Scientist: The target is a phage head-tail joining protein, with this sequence: MRKNKYNPARFDKRIQILEYTKTSDGGGGYEEVLIPILNVWANIHPLHGRELYQAQQIQAQVSHKITIRYSNKVNRSHVVFFNDKYYNIQYIVNVNEANKTLELHVLERQ

The starting binder is a nanobody: QVQLVESGGGLVQAEGSLRLSCLVSGDVSGLHFVGWYRQAPGKQREFVARIISTGKINYADSVRGRFTISKDNSKKTLYLQMGSLQPEDTAVYYCRLPYMGDYWGQGTQVTVSS

Folding the sequences together gives this model.
């Protein structure tokens, strides 16, 4: 049983949080593009085995659980980038509603 | 600290070609939106070309078919291949990376003589 919820060493992956932003397409129209808004340290936990099976049983489209320190700037419309891959945020859990840790439940894009 | 450095500008005759490079250095983990802009004397800076995270490329109408943008993520470098250059392409060319802040290079001068 882990006794220390705030072990900084477990947040050892550098991720980006990206936001959709409108920009001109050069011909009078607009398109949405992804722009980084935050760089944060994270723990990245790929779902596999029983965890993956359980998520699939409730049709939760989740491939990874990504844990970061609390931020009021991150929401479901954002995208996570790590190791040249993009992840859609499916839902977010504020652990114990304590405003200390966010769990991002994400699905890897292909 | 993010820094963008352009190179490859110079003087070229009309109908000539140049290849611009932009080296991105610092704490950057991806080139999700990168672009080239230019500013002629006395004019506002204008969009030239961009690549977004999906790989989609946009060009300003004035350069479509003559310029080609590309990037190398492993080298953190953005390129602009400019062909069929005309005197109206004379400008300082800037690369841009919106990344926590809005980063721009210092610019490289391109001069096209008739």
């Amino acid at each position: 049983m882990r006794k220390n919820k705030y072990n900084p060493a477990r947040f050892d992956k550098r991720i980006q949080i990206l936001e959709y932003t409108k920009t001109s397409d050069g011909g009078g129209g607009y398109e949405e593009v992804l722009i980084p808004i935050l760089n944060v340290w994270a723990n990245i936990h790929p779902l596999h085995g029983r965890e993956l099976y359980q998520a699939q049983q409730i049709q939760a489209q989740v491939s990874h659980k990504i844990t970061i320190r609390y931020s009021n700037k991150v929401n479901r419309s954002h995208v996570v980038f790590f190791n040249d891959k993009y992840y859609n945020i499916q839902y977010i859990v504020n652990v114990n509603e304590a405003n200390k840790t966010l769990e991002l439940h994400v699905l890897e894009r292909q | 600290q993010v820094q963008l450095v352009e190179s490859g500008g110079g003087l070229v005759q009309a109908e000539g070609s140049l290849r611009l490079s932009c080296l991105v250095s610092g704490d950057v983990s991806g080139l999700h939106f990168v672009g080239w802009y230019r500013q002629a004397p006395g004019k506002q800076r204008e969009f030239v070309a961009r690549i977004i995270s999906t790989g989609k490329i946009n060009y300003a109408d004035s350069v479509r078919g003559r310029f080609t943008i590309s990037k190398d993520n492993s080298k953190k470098t953005l390129y602009l291949q400019m062909g069929s250059l005309q005197p109206e392409d004379t400008a300082v060319y800037y690369c841009r990376l919106p990344y926590m802040g809005d980063y721009w290079g210092q610019g490289t001068q391109v001069t096209v003589s008739s």

Where do they meet?

Colleague: On the target's strands and a loop containing Asp25 and Gly26. The site mixes hydrophobic residues, including Leu18, Val33, Ile35, Pro36 and Phe81, with polar ones such as Gln16, Thr23 and Glu31. All structures and outcomes here are computed, not measured. Numbering runs sequentially along each chain, without an antibody scheme.

Scientist: Binder Tyr99, in CDR3, hydrogen-bonds to target Gln16 and rests against it and Pro36. I claim that p.Tyr99Leu binds about as well as the starting design. True or false?

Colleague: False; it is predicted to bind worse, so the starting design remains the parent, the best design so far. The mutant has no reliable placement, but leucine lacks both ring and hydroxyl, which probably costs those contacts.

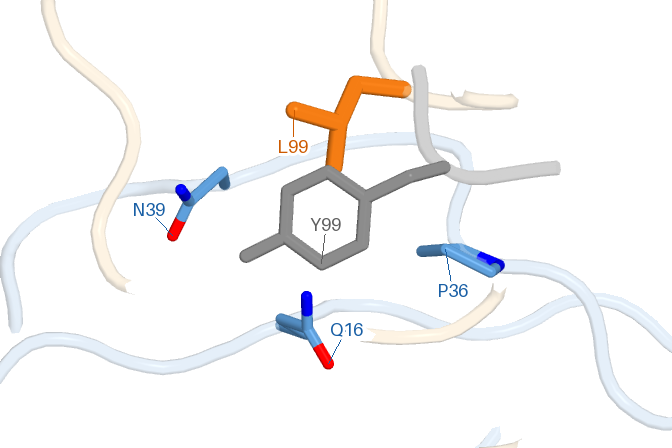
The p.Tyr99Leu site, with the old side chain gray, the new one orange, and target Gln16, Pro36 and Asn39 blue. Only one of the repeated predictions is pictured each time, with dashes for its possible hydrogen bonds; some don't hold up in repeat predictions, and the text doesn't count them.

Scientist: Binder Ser53 sits against target Tyr86, while Gly30 grazes target Gln16 and Phe81, and Asn58 grazes Asp25 and Glu31. After p.Gly30Asp/p.Ser53Thr/p.Asn58Val, how well does it bind?

Colleague: Less well than before, by prediction. Its position on the target is uncertain, and the three mutations' effects cannot be separated.

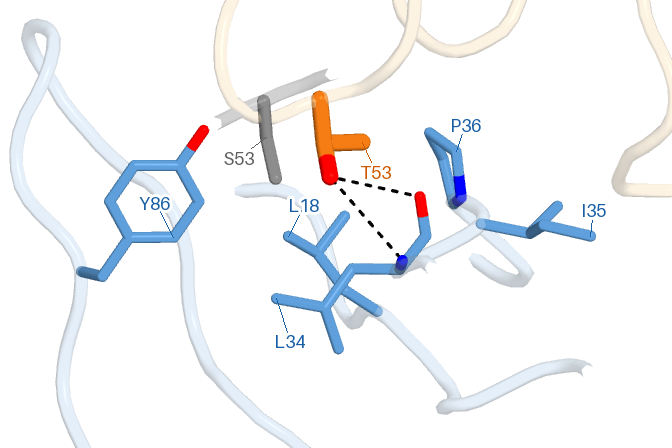
The p.Ser53Thr mutation with target Leu34, Pro36 and Tyr86.

Scientist: I only have budget for mutants that improve binding. Does p.Tyr99Trp qualify, replacing the binder ring beside target Gln16 and Pro36?

Colleague: It doesn't; predicted binding goes down, and no dependable pose emerges. With leucine also losing, I infer that this spot suits tyrosine's shape and hydroxyl more than hydrophobic bulk in general.

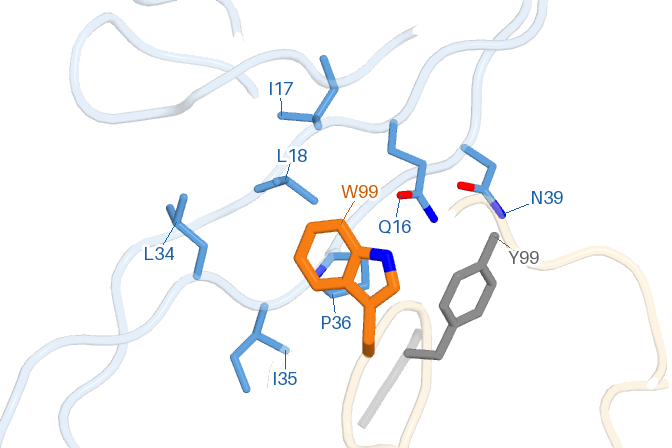
The p.Tyr99Trp mutant laid onto the parent's pose, near target Gln16, Leu18 and Pro36.

Scientist: Binder Phe33 lies against target Thr23, Val33 and Ile35, Arg50 hydrogen-bonds to the target's Ser24 backbone, and Asn58 skims its Asp25 and Glu31. If we make p.Phe33Ile/p.Arg50Thr/p.Asn58Glu, do we lose affinity?

Colleague: Yes, computed affinity falls, and the parent stays. The new contacts are unresolved. Removing a positive charge and adding a negative one near the target's acidic residues may contribute.

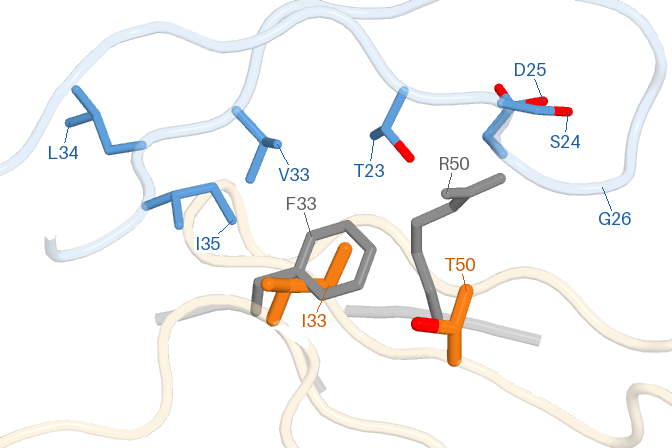
The p.Phe33Ile/p.Arg50Thr mutations with target Thr23, Ser24, Val33 and Ile35.

Scientist: Binder Gly30 only brushes target Gln16 and Phe81, Tyr59 has no lasting contact, and Pro98 meets target Ile35. Is binding diminished in p.Gly30Tyr/p.Tyr59Arg/p.Pro98Leu?

Colleague: No; it is predicted to be enhanced, and this becomes the parent. Tyr30 packs against target Phe81, Leu98 keeps the Ile35 contact, and Arg59 has no steady partner. Binder Ser53 gains hydrogen bonds with target Leu34 and Tyr86, while binder His32 lets go of Tyr86. Extra hydrophobic burial may help, though no single mutation can take the credit.

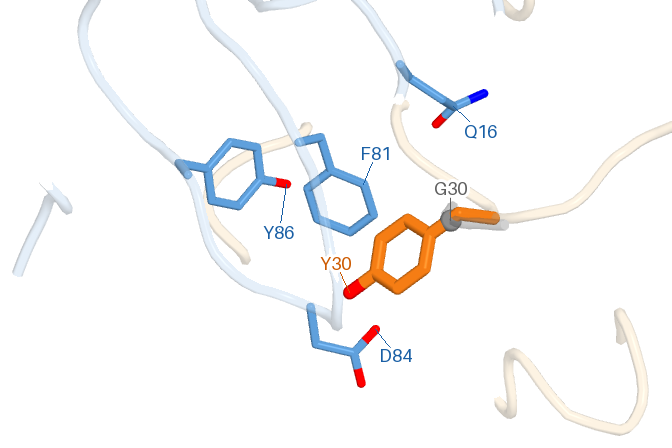
The p.Gly30Tyr mutation with target Gln16, Phe81 and Tyr86.

Scientist: Binder Asn58, in CDR2, now just reaches target Glu31. I wonder whether p.Asn58Lys makes a weaker binder.

Colleague: Not weaker; predicted to be stronger, in fact, so it is carried forward. Lys58 forms a salt bridge with target Asp25 and a hydrogen bond to its backbone. A long, positive side chain apparently suits this acidic region, enough to outweigh the hydrogen bonds lost by binder Arg50 and Ser53.

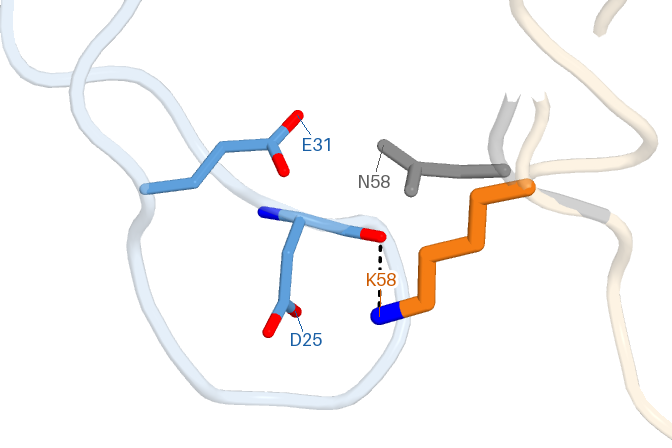
The p.Asn58Lys mutation with target Asp25 and Glu31.

Scientist: Binder Phe33 touches target Thr23 and Val33, Tyr99 engages Gln16 and Pro36, and Met100 lies along Pro36, Leu38 and Asn39. Claim: p.Phe33His/p.Tyr99Asp/p.Met100Lys and the parent bind about equally. True or false?

Colleague: False; the mutant is expected to bind worse. His33 keeps only target Val33, Asp99 keeps Pro36 but loses the Gln16 bond, and Lys100 makes just glancing contacts. Binder Lys58 also loses its salt bridge. Charged CDR3 residues seem poorly matched to this largely hydrophobic strand.

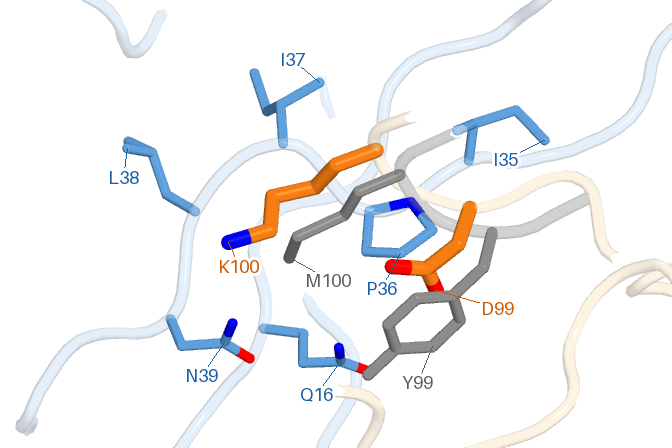
The p.Tyr99Asp/p.Met100Lys mutations with target Gln16 and Ile35 through Asn39.

Scientist: Binder Lys58 pairs with target Asp25, while Tyr99 bonds to Gln16 and shares Pro36 with binder Met100. How good is binding after p.Lys58Phe/p.Tyr99Thr/p.Met100Phe?

Colleague: Far poorer than before, the predictions say, with no trustworthy arrangement of the complex. Giving up the lysine's charge and the tyrosine's reach probably weakens two parts of the interface at once.

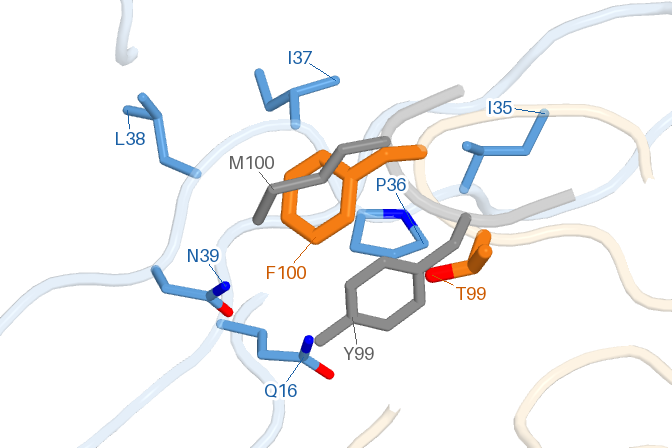
The p.Tyr99Thr/p.Met100Phe mutations with target Gln16, Pro36, Leu38 and Asn39.

Scientist: Binder Tyr30 leans on target Phe81, Ser53 lightly touches Leu34 and Tyr86, and Tyr99 still bonds to Gln16. If I can only pay for improvements, does p.Tyr30Met/p.Ser53Pro/p.Tyr99Phe qualify?

Colleague: It doesn't; computed binding drops sharply, and the mutant cannot be placed with confidence. Phenylalanine lacks tyrosine's hydrogen-bonding hydroxyl, and proline could distort CDR2, but neither effect is isolated.

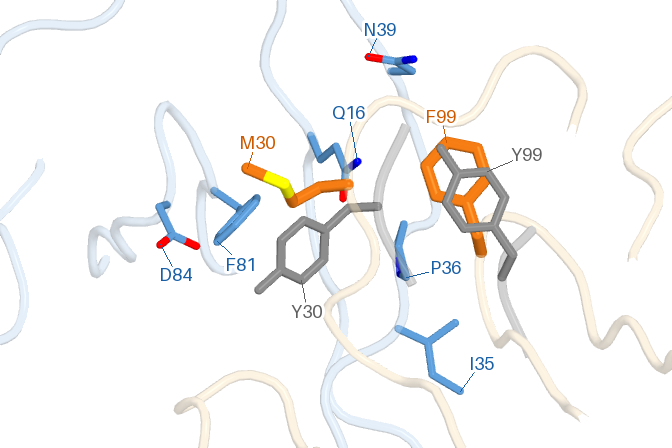
The p.Tyr30Met/p.Tyr99Phe mutations with target Gln16, Pro36 and Phe81.

Scientist: In CDR1, binder Leu31 has no steady contact, and Phe33 covers target Thr23 and Val33. Would p.Leu31Pro/p.Phe33Glu cost us affinity?

Colleague: Yes, predicted affinity falls a long way. There is no clear pose to interpret. Proline may strain the loop in this sequence context, leaving glutamate poorly positioned.

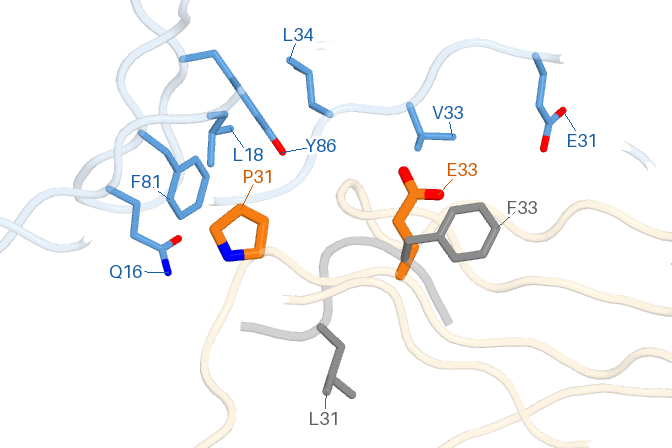
The p.Leu31Pro/p.Phe33Glu mutations with target Leu18, Val33, Phe81 and Tyr86.

Scientist: Binder Arg50 now forms a salt bridge with target Glu31, while binder Leu31 remains unengaged. Is binding diminished by p.Leu31Pro/p.Arg50Ser?

Colleague: Yes, greatly diminished in the prediction, so the parent stands. Neither new residue holds on to the target. Binder Lys58 loses its Asp25 salt bridge, and Tyr99 switches its hydrogen bond from target Gln16 to Asn39. Those losses together may explain the drop.

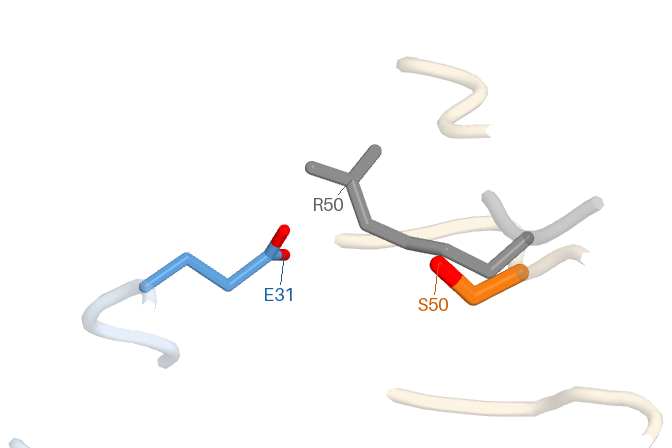
The p.Arg50Ser mutation with target Glu31.

Scientist: Binder Tyr30 contacts target Phe81, Leu31 has no partner, and Phe33 contacts target Thr23 and Val33. Can you tell me whether p.Tyr30Gly/p.Leu31Pro/p.Phe33Glu weakens binding?

Colleague: It doesn't; predicted binding is far stronger, making this the new parent. The pose shifts. Pro31 nestles against target Leu18, Phe81 and Tyr86, and Glu33 hydrogen-bonds to target Thr23. Binder Met100 gains a backbone-to-backbone hydrogen bond with target Pro36, although binder His32 loses its hold on Gln16 and Leu18.

Only Gly30 separates this mutant from the much poorer p.Leu31Pro/p.Phe33Glu, so position 30 is decisive in this setting. Glycine plausibly supplies the flexibility or space that proline needs to reach the hydrophobic patch.

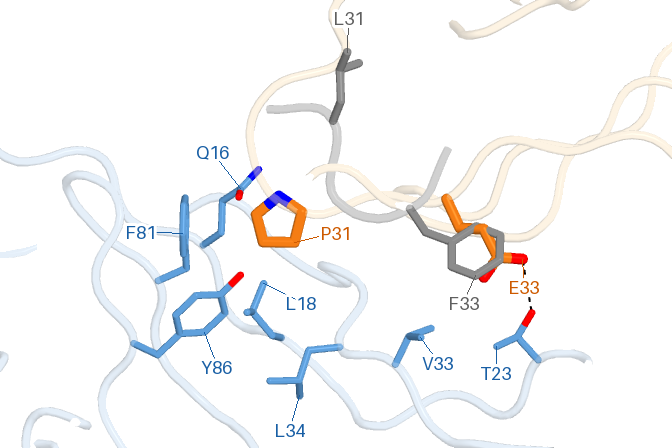
The p.Leu31Pro/p.Phe33Glu mutations with target Leu18, Thr23, Phe81 and Tyr86.

Scientist: Binder Pro31 occupies that patch, Arg50 pairs with target Glu31, and Met100 spans target Pro36 through Asn39. True or false: p.Pro31Ala/p.Arg50Gly/p.Met100Ile binds about as well as the parent?

Colleague: False; modelled binding is far worse, and the geometry is uncertain. Alanine offers less packing surface, glycine removes a charge, and branched isoleucine may fit the strand less well than methionine. Any of these could contribute.

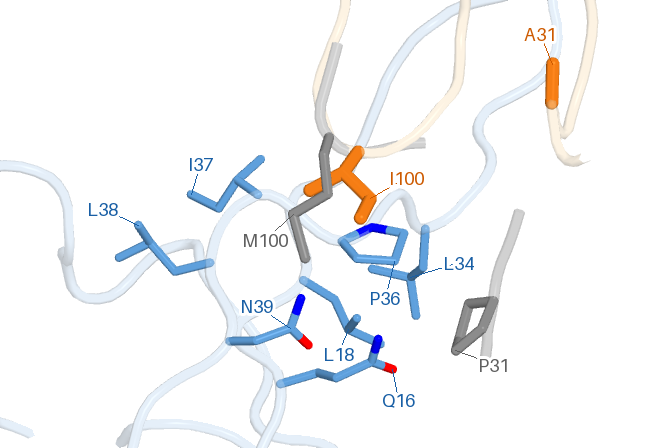
The p.Pro31Ala/p.Met100Ile mutations with target Leu18 and Pro36 through Asn39.

Scientist: Binder Ile52 grazes target Val33, and Leu98 rests on target Ile35. After p.Ile52Thr/p.Leu98Trp, how well does it bind?

Colleague: It is expected to bind much less well, with no convincing pose. Tryptophan might be too bulky beside Ile35, or threonine too polar beside Val33.

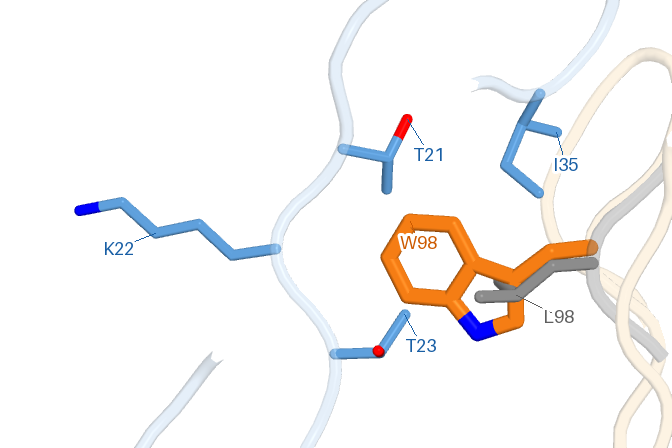
The p.Leu98Trp mutation with target Thr21, Thr23 and Ile35.

Scientist: Binder Arg50 still pairs with target Glu31, and Leu98 still meets Ile35. On a budget reserved for better binders, does p.Arg50Ser/p.Leu98Tyr qualify?

Colleague: It qualifies; predicted binding goes up, and both mutations enter the parent. Tyr98 spreads across target Thr21, Thr23 and Ile35. Ser50 makes no stable contact, but binder Lys56 picks up a salt bridge with target Glu31, and Lys58 hydrogen-bonds to target Thr23 and the Ser24 backbone. Broader packing and the lysines' new bonds probably more than repay the arginine's loss.

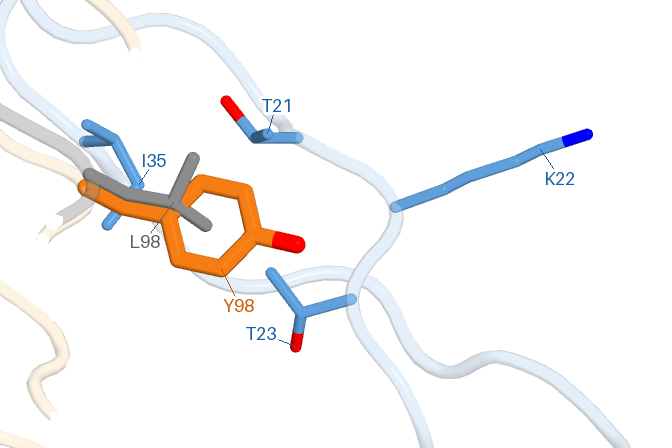
The p.Leu98Tyr mutation with target Thr21, Thr23 and Ile35.

Scientist: Binder Ser29 bonds through its backbone to target Gln16, and Pro31 sits against Leu18, Phe81 and Tyr86. I wonder if p.Ser29His/p.Pro31Ile gives a weaker binder.

Colleague: Yes, a far weaker one by prediction, so the parent is kept. The new contacts cannot be assigned reliably. Isoleucine is hydrophobic too, so proline's shaping of the loop may matter, though His29 could also be responsible.

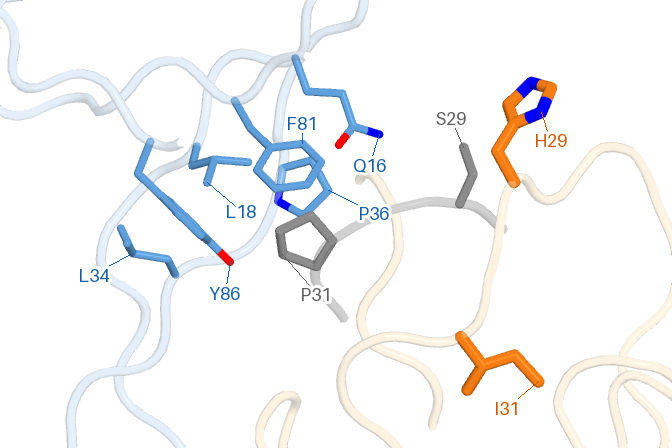
The p.Ser29His/p.Pro31Ile mutant laid onto the parent's pose, near target Gln16, Leu18, Phe81 and Tyr86.

Scientist: Which design comes out best overall?

Colleague: The one carrying p.Leu31Pro/p.Phe33Glu/p.Arg50Ser/p.Asn58Lys/p.Tyr59Arg/p.Pro98Tyr, with position 30 back at glycine. It is predicted to bind far better than the start, and its interface is modelled with confidence.

Its sequence is: QVQLVESGGGLVQAEGSLRLSCLVSGDVSGPHEVGWYRQAPGKQREFVASIISTGKIKRADSVRGRFTISKDNSKKTLYLQMGSLQPEDTAVYYCRLYYMGDYWGQGTQVTVSS

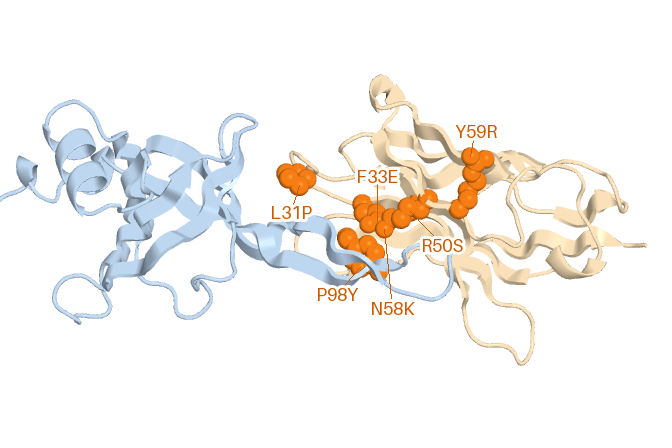
The whole final complex, with the target pale blue, the binder pale orange, and side chains that differ from the start as orange spheres.

Scientist: So what does this target want from a binder?

Colleague: In CDR1, the predictions favor Gly30 followed by Pro31, which covers target Leu18, Phe81 and Tyr86, together with Glu33 as a hydrogen-bond partner for target Thr23. In CDR2, they favor long, positive side chains: Lys56 and Lys58 both end up paired with target Glu31. Binder Ile52 adds hydrophobic packing against target Val33, and framework Phe47 lies against Ser24 and Gly26.

In CDR3, they favor a tyrosine ring at 98 over target Thr21, Thr23 and Ile35, another at 99 bonding to Gln16, and a flexible, hydrophobic Met100 along target Pro36 through Asn39.

They argue against leucine or tryptophan at binder position 99. Less certainly, because those mutations come in groups, they discourage charges at 99 and 100, tryptophan at 98, and replacing Pro31 once it is seated. They also warn against judging neighbors separately: Pro31 with Glu33 is strongly disfavored beside Tyr30 and strongly favored beside Gly30.